The target was the ribonuclease P protein component from Nitrosomonas.

Target sequence: MNFKCQLSGDLLQIYTKPNGLGYARLGLIVSKKFERHATRRNRIKRILRETFRRKRGGDKIKEMDWLIRLRRPMIKSESKGLVTEMQLLMLELSDVTINN

Starting antibody Fv, numbered sequentially along each chain: VH: QVQLQQSDAELVKPGASVKISCKASGYDITNTILHWVKQKPEQGLEWIGYIFPSIDRIKYNEKFKGKATLTADKSSSTAYMQLNSLTSEDSAVYFCKMRFYPYWGQGTTLTVSS VL: DIVMTQSQKFMSTSLGNRVSVTCKASQNISYFLAWFQQKPGQSPKTLIYSASFRRSGVPDRFTGSGSGTDFTLTINNVQSEDLAEYFCQQINRKPTTFGGGTKLEIK

Predicted complex (target, then binder):
Amino acid sequence: MNFKCQLSGDLLQIYTKPNGLGYARLGLIVSKKFERHATRRNRIKRILRETFRRKRGGDKIKEMDWLIRLRRPMIKSESKGLVTEMQLLMLELSDVTINN
Amino acid sequence: QVQLQQSDAELVKPGASVKISCKASGYDITNTILHWVKQKPEQGLEWIGYIFPSIDRIKYNEKFKGKATLTADKSSSTAYMQLNSLTSEDSAVYFCKMRFYPYWGQGTTLTVSS
Amino acid sequence: DIVMTQSQKFMSTSLGNRVSVTCKASQNISYFLAWFQQKPGQSPKTLIYSASFRRSGVPDRFTGSGSGTDFTLTINNVQSEDLAEYFCQQINRKPTTFGGGTKLEIK
């Protein structure tokens, strides 16, 4: 996949591209390199999926392909930060992906 | 450790131009949006604009169009802000920042004096 | 442009007290507000984003609240190192704009 538009935070990298489908699609990458235990990888993915589905303040998820990748090992106490970072990165990318 | 290192203070004459640099270390600027902010001594903060090198996107506060020009050199991980046609109103401290990183650049003091 | 108003330019308090810094937006900005601390001679530091989410490394005694147009930064158990100026910033609409600041003094 050629994802030109990307943005990194502390824990996550987020990529977007147009898809022409009229709805958003989500891909998640949590590498064994950063979390060895499958159950913990699945918990991280669940957190990210739940965050993706939720609307905050009435915001609509932009109708693009979204790829979200954990970019470093994460400790347990960082779980709250994960949700917030994802929301901010998605907001930033939504704001700058409109060509106008 | 991510750091934003700005160029040194500048003393310049009215009518000149200046180019302020902001070098990112420990981080690739192609993965971020860099914002520029003006702070006058007894005044608040003003947003100048951002540059998003990943897609070559630049957005200016309308107040600073024609005054400021934002560029980036991806190979050196350095962003630049050029200020043109300087007047005493441009005397300020200028910051670069990333939204997700809690610390800003250290600031660059610009003094425009005849 | 969205005007951000911090009606109190100066506030004075004593160690251990609770203080609230307020910020009002001229239009609804949902939760898209950040709080910054600037100590004398230093660059600003982000304390809180999204109205209520504390940045890593910021003491628990700093809390943010509010949504829409009215926002509050509360500092519990004020410490001497909290001597600073505090700014809000809306990030809902461009140009993103800042409040005029509130200087906190400790008696």
């Amino acid at each position: 996949m050629n994802f030109k538009c990307q943005l990194s935070g502390d824990l996550l990298q987020i990529y977007t591209k147009p898809n022409g489908l009229g709805y958003a699609r989500l891909g998640l990458i949590v590498s064994k390199k950063f979390e060895r235990h499958a159950t913990r990888r699945n918990r991280i993915k669940r957190i990210l999926r739940e965050t993706f589905r939720r609307k905050r303040g009435g915001d609509k998820i932009k109708e693009m392909d979204w790829l979200i990748r954990l970019r470093r090992p994460m400790i347990k106490s960082e779980s709250k930060g994960l949700v917030t970072e994802m929301q901010l990165l998605m907001l930033e990318l939504s704001d700058v992906t409109i060509n106008n | 450790q991510v750091q934003l290192q700005q160029s040194d203070a500048e003393l310049v004459k009215p009518g000149a131009s200046v180019k302020i640099s902001c070098k990112a270390s420990g981080y690739d600027i192609t993965n971020t949006i860099l914002h520029w902010v003006k702070q006058k001594p007894e005044q608040g903060l003003e947003w100048i604009g951002y540059i998003f090198p990943s897609i070559d996107r630049i957005k200016y506060n309308e107040k600073f169009k024609g005054k400021a020009t934002l560029t980036a050199d991806k190979s050196s991980s350095t962003a630049y802000m050029q200020l043109n046609s300087l007047t005493s109103e441009d005397s300020a401290v200028y910051f670069c920042k990333m939204r997700f990183y809690p610390y800003w650049g250290q600031g660059t003091t610009l003094t425009v004096s005849s | 442009d969205i005007v951000m108003t911090q009606s109190q330019k100066f506030m004075s308090t004593s160690l251990g007290n609770r203080v609230s810094v307020t910020c009002k937006a001229s239009q609804n900005i949902s939760y898209f507000l950040a709080w910054f601390q600037q100590k004398p001679g230093q660059s600003p530091k982000t304390l809180i984003y999204s109205a209520s989410f504390r940045r890593s490394g910021v003491p628990d005694r700093f809390t943010g609240s509010g949504s829409g147009t009215d926002f509050t930064l509360t500092i519990n158990n004020v410490q001497s190192e909290d001597l600073a100026e505090y700014f809000c910033q809306q990030i809902n609409r461009k140009p993103t704009t800042f409040g005029g600041g509130t200087k906190l003094e400790i008696k």

All structures and outcomes here were computed, and none was measured by experiment.

## Trial 1

Heavy N31→H, heavy F52→E and light Y31→H were made together. Heavy N31 had hydrogen-bonded to target Q6 and S8, heavy F52 had rested on target C5, Q6, L93 and V96, and light Y31 had met target R56 and G57. Following these replacements, predicted binding was reduced, and the starting design remained the parent. No reliable pose emerged. A carboxylate may have suited the largely nonpolar patch poorly, though its effect was not isolated.

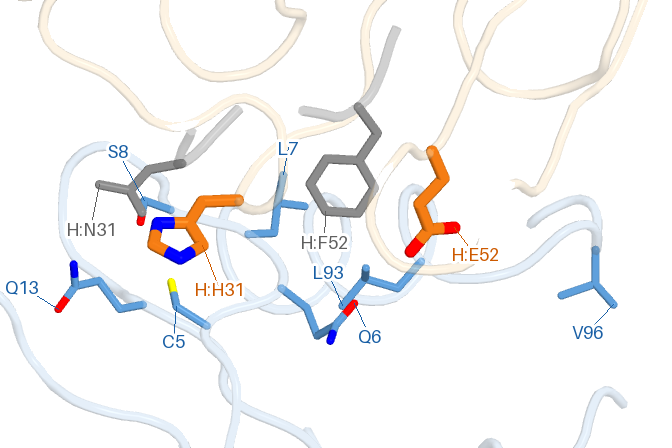
Heavy N31→H and F52→E near target Q6, S8, L93 and V96, with old side chains gray, new ones orange and target residues blue. In every panel, a dashed line is a polar contact in that particular model; the text counts only contacts that most of the models share.

## Trial 2

Heavy F52→L and S54→T altered CDR-H2, where the phenylalanine covered that same patch and the serine hydrogen-bonded to the target K4 backbone. The binder ended up binding worse in the prediction, and both were dropped. Its placement was uncertain, but losing the flat ring or adding a branch beside the target backbone could have spoiled the fit.

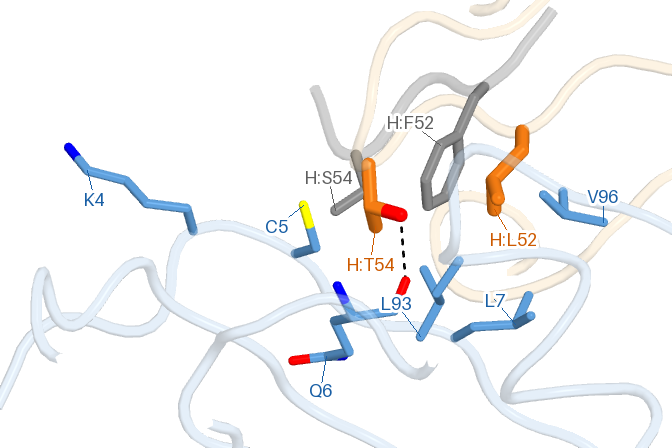
Heavy F52→L and S54→T near target K4, C5, L93 and V96.

## Trial 3

Heavy Y27→S removed a ring lying against target S8, and heavy R99→N removed a salt bridge to target E92. Calculations indicated that the pair was neutral toward complex formation, so the parent stayed. The serine made no lasting contact and the asparagine only grazed E92. In a shifted pose, light K94 paired with E92 instead, perhaps compensating.

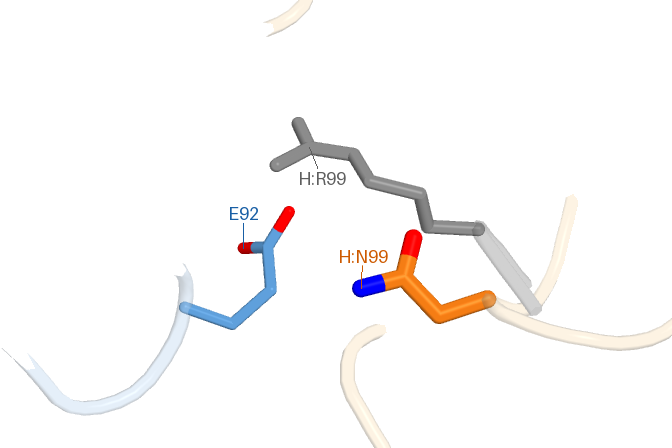
Heavy R99→N beside target E92.

## Trial 4

Heavy Y101→R replaced a CDR-H3 residue with no persistent target contact. With arginine introduced, binding was predicted to improve, and this became the parent. The new side chain reached target G9, despite the like charge of target R71 nearby. The pose also shifted, bringing heavy F52 onto target L7 and heavy R57 to the target E92 backbone, so the gain may have come partly from reseating the interface.

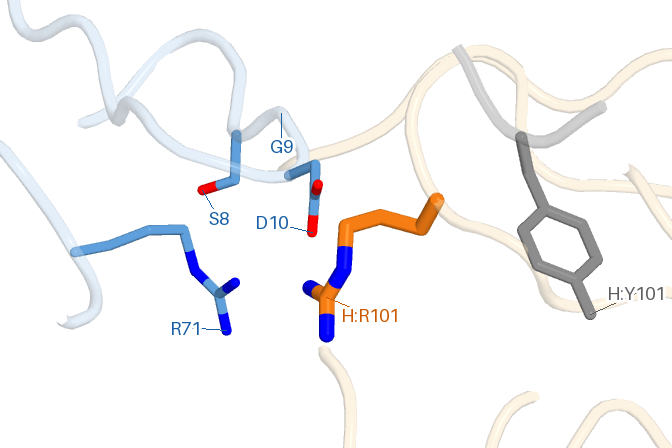
Heavy Y101→R near target G9, D10 and R71.

## Trial 5

Heavy F52→Y and S54→L changed the ring resting on target L7 and L93 and the serine now hydrogen-bonded to target Q6. This variant bound far worse in the model and was discarded. It had no dependable pose. Leucine could not supply the serine's side-chain hydrogen bond, but either replacement could have been responsible.

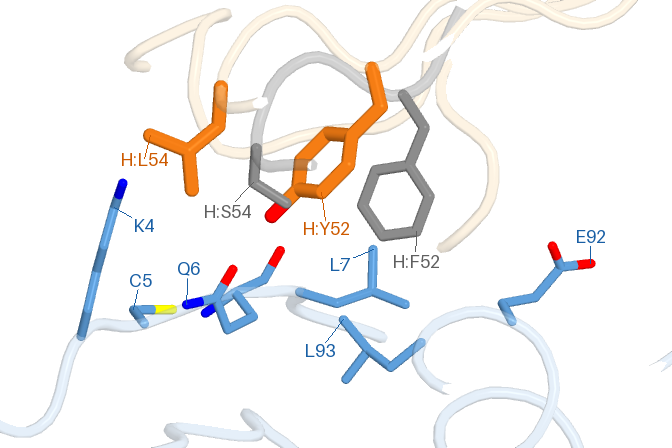
Heavy F52→Y and S54→L, overlaid on the parent's pose, near target Q6, L7 and L93.

## Trial 6

Heavy N31→T changed a CDR-H1 residue that touched target C5 and bonded backbone to backbone with target S8. Following the replacement, predicted binding was essentially unaltered, and the parent was kept. Threonine leaned on target Q6 and preserved the S8 bond, which probably explained the tolerance.

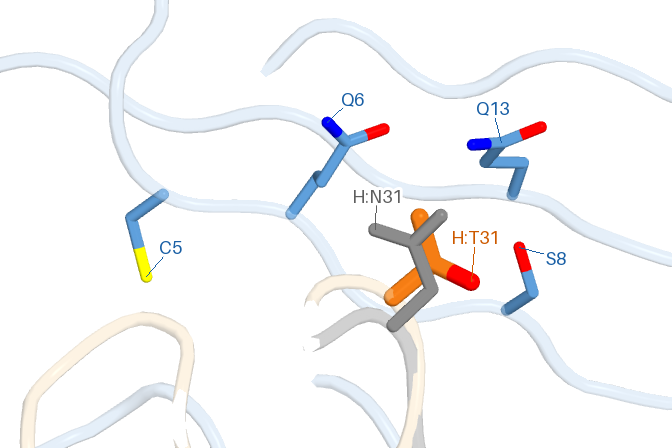
Heavy N31→T beside target C5, Q6 and S8.

## Trial 7

Light Y49→F removed the hydroxyl from a framework residue that only brushed target G81. The binder ended up with weaker predicted binding, so tyrosine stayed. The variant could not be placed reliably, and so slight a contact did not explain the loss.

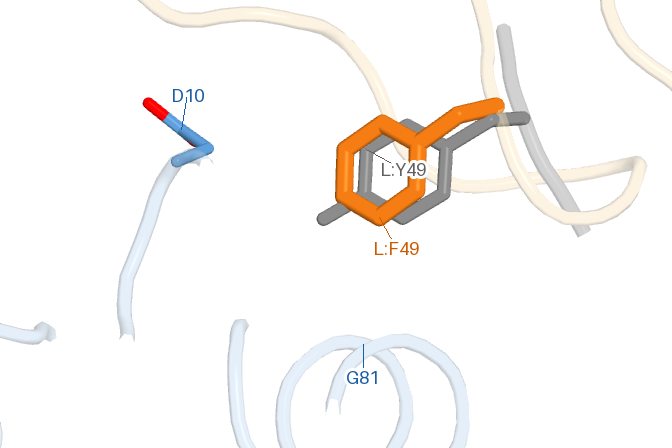
Light Y49→F near target D10 and G81.

## Trial 8

Heavy I33→L and light F32→L changed residues lying against target L7 and E92, and target L88 and I98, respectively. Calculations indicated that the pair disfavored complex formation, and it was dropped. No trustworthy pose was found. Both sites stayed hydrophobic, suggesting that shape mattered at one or both.

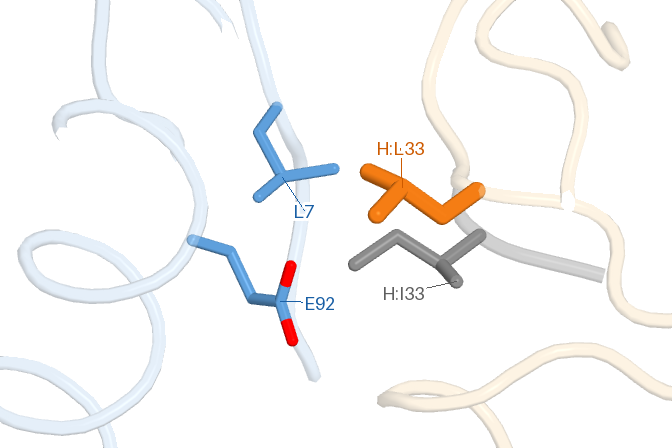
Heavy I33→L beside target L7 and E92.

## Trial 9

Heavy I33→Y and light F32→V altered those same contacts, alongside heavy K59→Y at a residue that scarcely reached target D95. With all three introduced, binding was predicted to weaken greatly, and the parent stood. The pose was unresolved. Crowding at heavy 33 and lost ring surface at light 32 were both plausible causes.

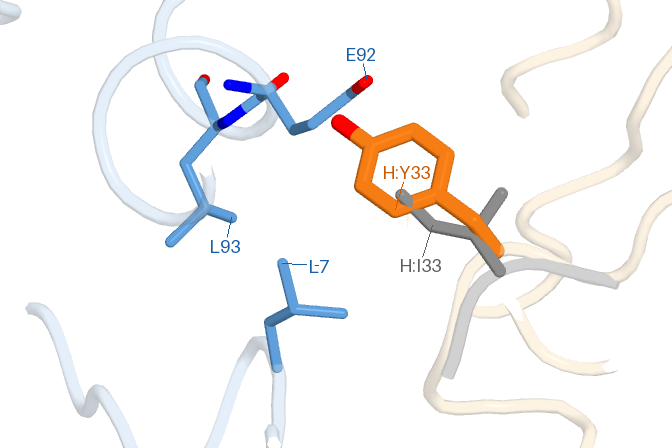
Heavy I33→Y, overlaid on the parent's pose, near target L7, E92 and L93.

## Trial 10

Heavy N31→S, heavy R57→P and light F32→E came together. The asparagine had met target C5 and S8, the arginine had salt-bridged target E92 and D95, and the phenylalanine had covered target L88 and I98. This variant was computed to bind far worse and was set aside. Without a credible pose, the cause was unclear, though proline could have distorted CDR-H2 and glutamate put charge where nonpolar packing had been.

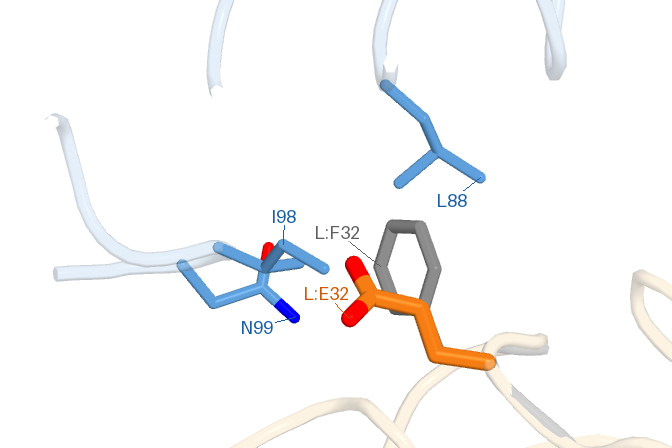
Light F32→E, overlaid on the parent's pose, near target L88 and I98.

## Trial 11

Heavy N31→M, R57→K and R101→D changed the residues meeting target C5 and S8, target E92 and D95, and target G9, respectively. Following these replacements, predicted binding was reduced, and none was kept. The pose was again uncertain. Aspartate might have complemented target R71, but any such benefit did not rescue the combination.

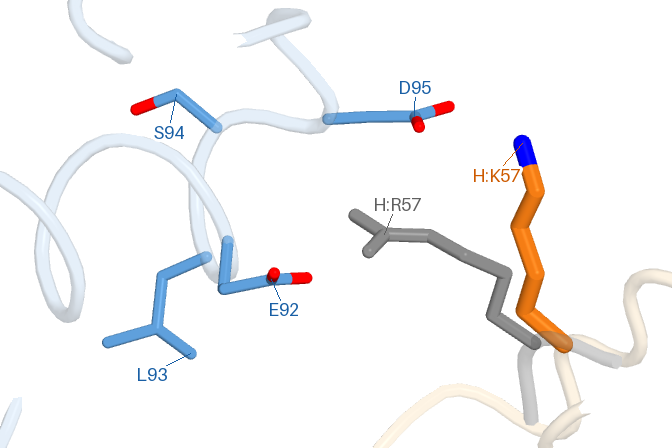
Heavy R57→K, overlaid on the parent's pose, near target E92 and D95.

## Trial 12

Heavy N31→T, at the contact with target C5 and S8, was paired with light F53→M, whose ring had lain on target G81. The binder ended up binding better in the model and became the parent. Threonine touched target Q6 and kept the S8 bond, while the flexible methionine settled against target K80. Since threonine alone had been neutral, the gain likely came from methionine or the pairing.

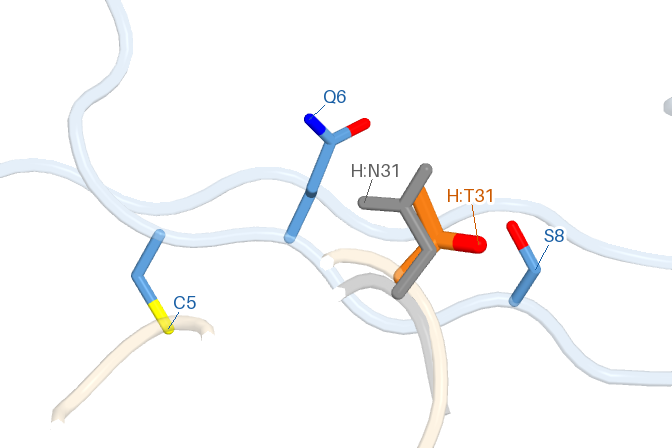
Heavy N31→T beside target C5, Q6 and S8.

## Trial 13

Heavy F52→Y alone added a hydroxyl to the ring contacting target L7 and L93. Calculations indicated that it strongly disfavored complex formation, so phenylalanine stayed. No convincing pose resulted. As this parent sat on the target, there may have been no room or partner for the hydroxyl.

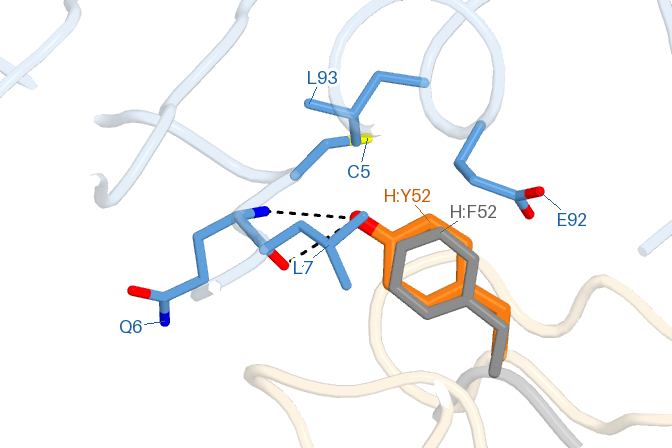
Heavy F52→Y near target Q6, L7 and L93.

## Trial 14

Heavy I55→N replaced a contact with target C5, and heavy R57→L replaced a hydrogen bond to the target E92 backbone and a salt bridge to target D95. With both introduced, binding was predicted to weaken, and the parent was retained. Asparagine bonded to the target V96 backbone, while leucine and several neighbors gathered on V96. This apparently did not repay the lost contacts, which included heavy S54's bond to the target Q6 backbone.

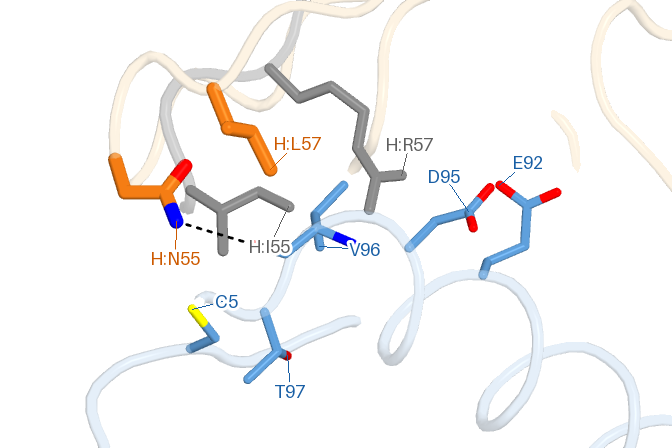
Heavy I55→N and R57→L near target C5, E92, D95 and V96.

## Trial 15

Heavy R99→L and F100→I changed CDR-H3, where arginine salt-bridged target E92 and phenylalanine spanned target L7, G9, L88, L89 and E92. This variant bound better in the prediction and became the parent. Leucine just skimmed E92, and isoleucine kept to L88, L89 and E92. Heavy Y50 and F52 regained target V96 and heavy Y27 bonded to the target S8 backbone, although heavy R57 left E92 and D95. Smaller aliphatic side chains may have let the neighboring loops seat better.

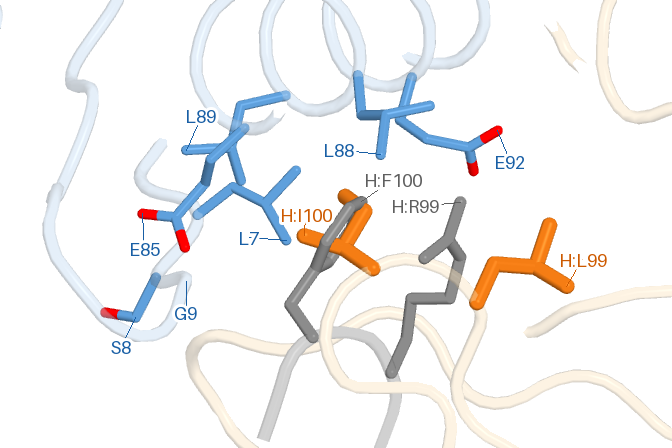
Heavy R99→L and F100→I near target L88, L89 and E92.

## Trial 16

Heavy F52→Y and R57→N altered residues that both touched target V96, the ring also covering target C5, Q6, L7 and L93. Following the pair, predicted binding was about unchanged, and the parent stayed. Tyrosine hydrogen-bonded to the target Q6 backbone and asparagine to that of V96. Losing heavy S54's bond to Q6 and heavy K59's salt bridge to target D95 may have offset these. Tyrosine's fit thus seemed to depend on its surroundings.

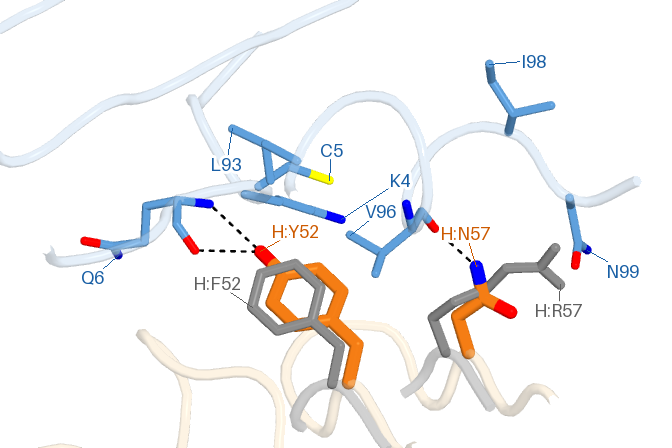
Heavy F52→Y and R57→N near target Q6, L93 and V96.

## Trial 17

Heavy I33→V shortened a side chain against target L7 and E92, and light F32→Y extended the ring against target Q87, L88 and L91. Modelled binding ended up about as before, and neither was kept. Valine touched target E92 and V96, while tyrosine held L88 and L91 and hydrogen-bonded to target K55. Retaining the beta branch and the ring probably preserved the fit.

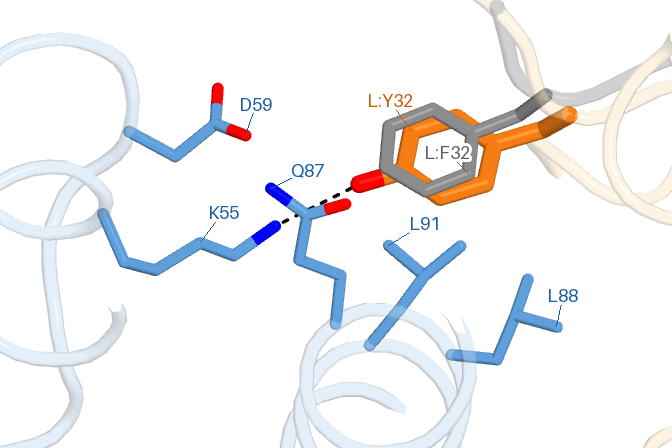
Light F32→Y near target K55, L88 and L91.

## Trial 18

Heavy F52→Y, on the patch spanning target C5, Q6, L7, L93 and V96, joined light M53→V at target K80 and light N92→L, where asparagine barely reached target L91. Calculations indicated that the trio favored complex formation, and it was carried forward. Tyrosine again bonded to the target Q6 backbone, valine touched target K80 and T84, and leucine lay against target G57 and L91. Added nonpolar contact from the light chain plausibly helped, but no replacement was isolated.

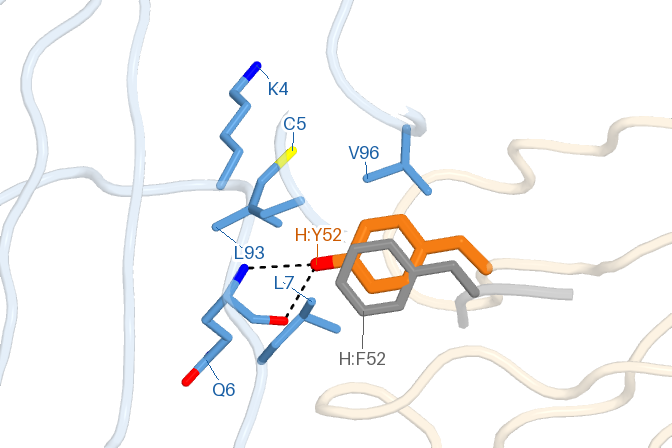
Heavy F52→Y near target C5, Q6, L7 and V96.

## The best design and what the target favored

Trial 18 gave the best design, with a confidently modelled interface and far better predicted binding than the start. It carried heavy N31→T, F52→Y, R99→L, F100→I and Y101→R, and light F53→V and N92→L.

Final sequence: VH: QVQLQQSDAELVKPGASVKISCKASGYDITTTILHWVKQKPEQGLEWIGYIYPSIDRIKYNEKFKGKATLTADKSSSTAYMQLNSLTSEDSAVYFCKMLIRPYWGQGTTLTVSS VL: DIVMTQSQKFMSTSLGNRVSVTCKASQNISYFLAWFQQKPGQSPKTLIYSASVRRSGVPDRFTGSGSGTDFTLTINNVQSEDLAEYFCQQILRKPTTFGGGTKLEIK

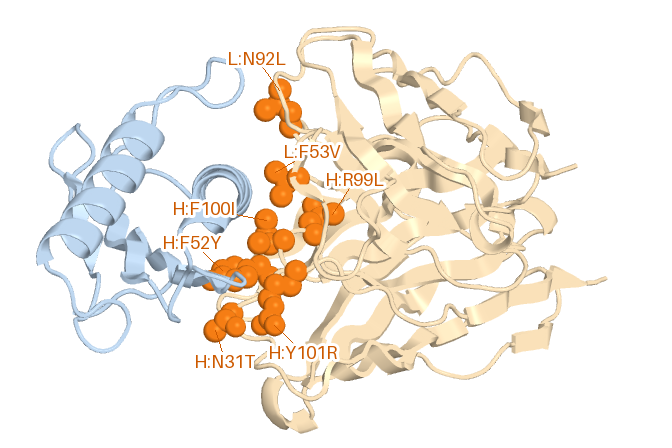
The final complex, with the target pale blue, the binder pale orange and side chains differing from the start as orange spheres.

The predictions favored nonpolar cover along the target's helical surface: aliphatic residues at heavy 99 and 100 against L88, L89 and E92, a ring at light 32 and leucine at light 92 around L91, and valine at light 53 by K80 and T84. Between target L7 and V96, they favored a beta-branched residue at heavy 33 and an aromatic at heavy 52, with tyrosine tolerated only in designs carrying the aliphatic CDR-H3 pair.

Along the target strand, the favored design made backbone hydrogen bonds to K4, Q6 and S8 through heavy S54, Y52, T31 and Y27, with heavy R101 against G9. Light K94, heavy K59 and light R93 met the target's acidic E92, D95 and D59, while the salt bridge from heavy 99 appeared dispensable.

The predictions argued against removing light Y49's hydroxyl. Less certainly, because these changes came in combinations, they disfavored acidic or aliphatic replacements for the rings at heavy 52 and light 32, leucine or tyrosine at heavy 33, larger residues at heavy 54, and proline at heavy 57.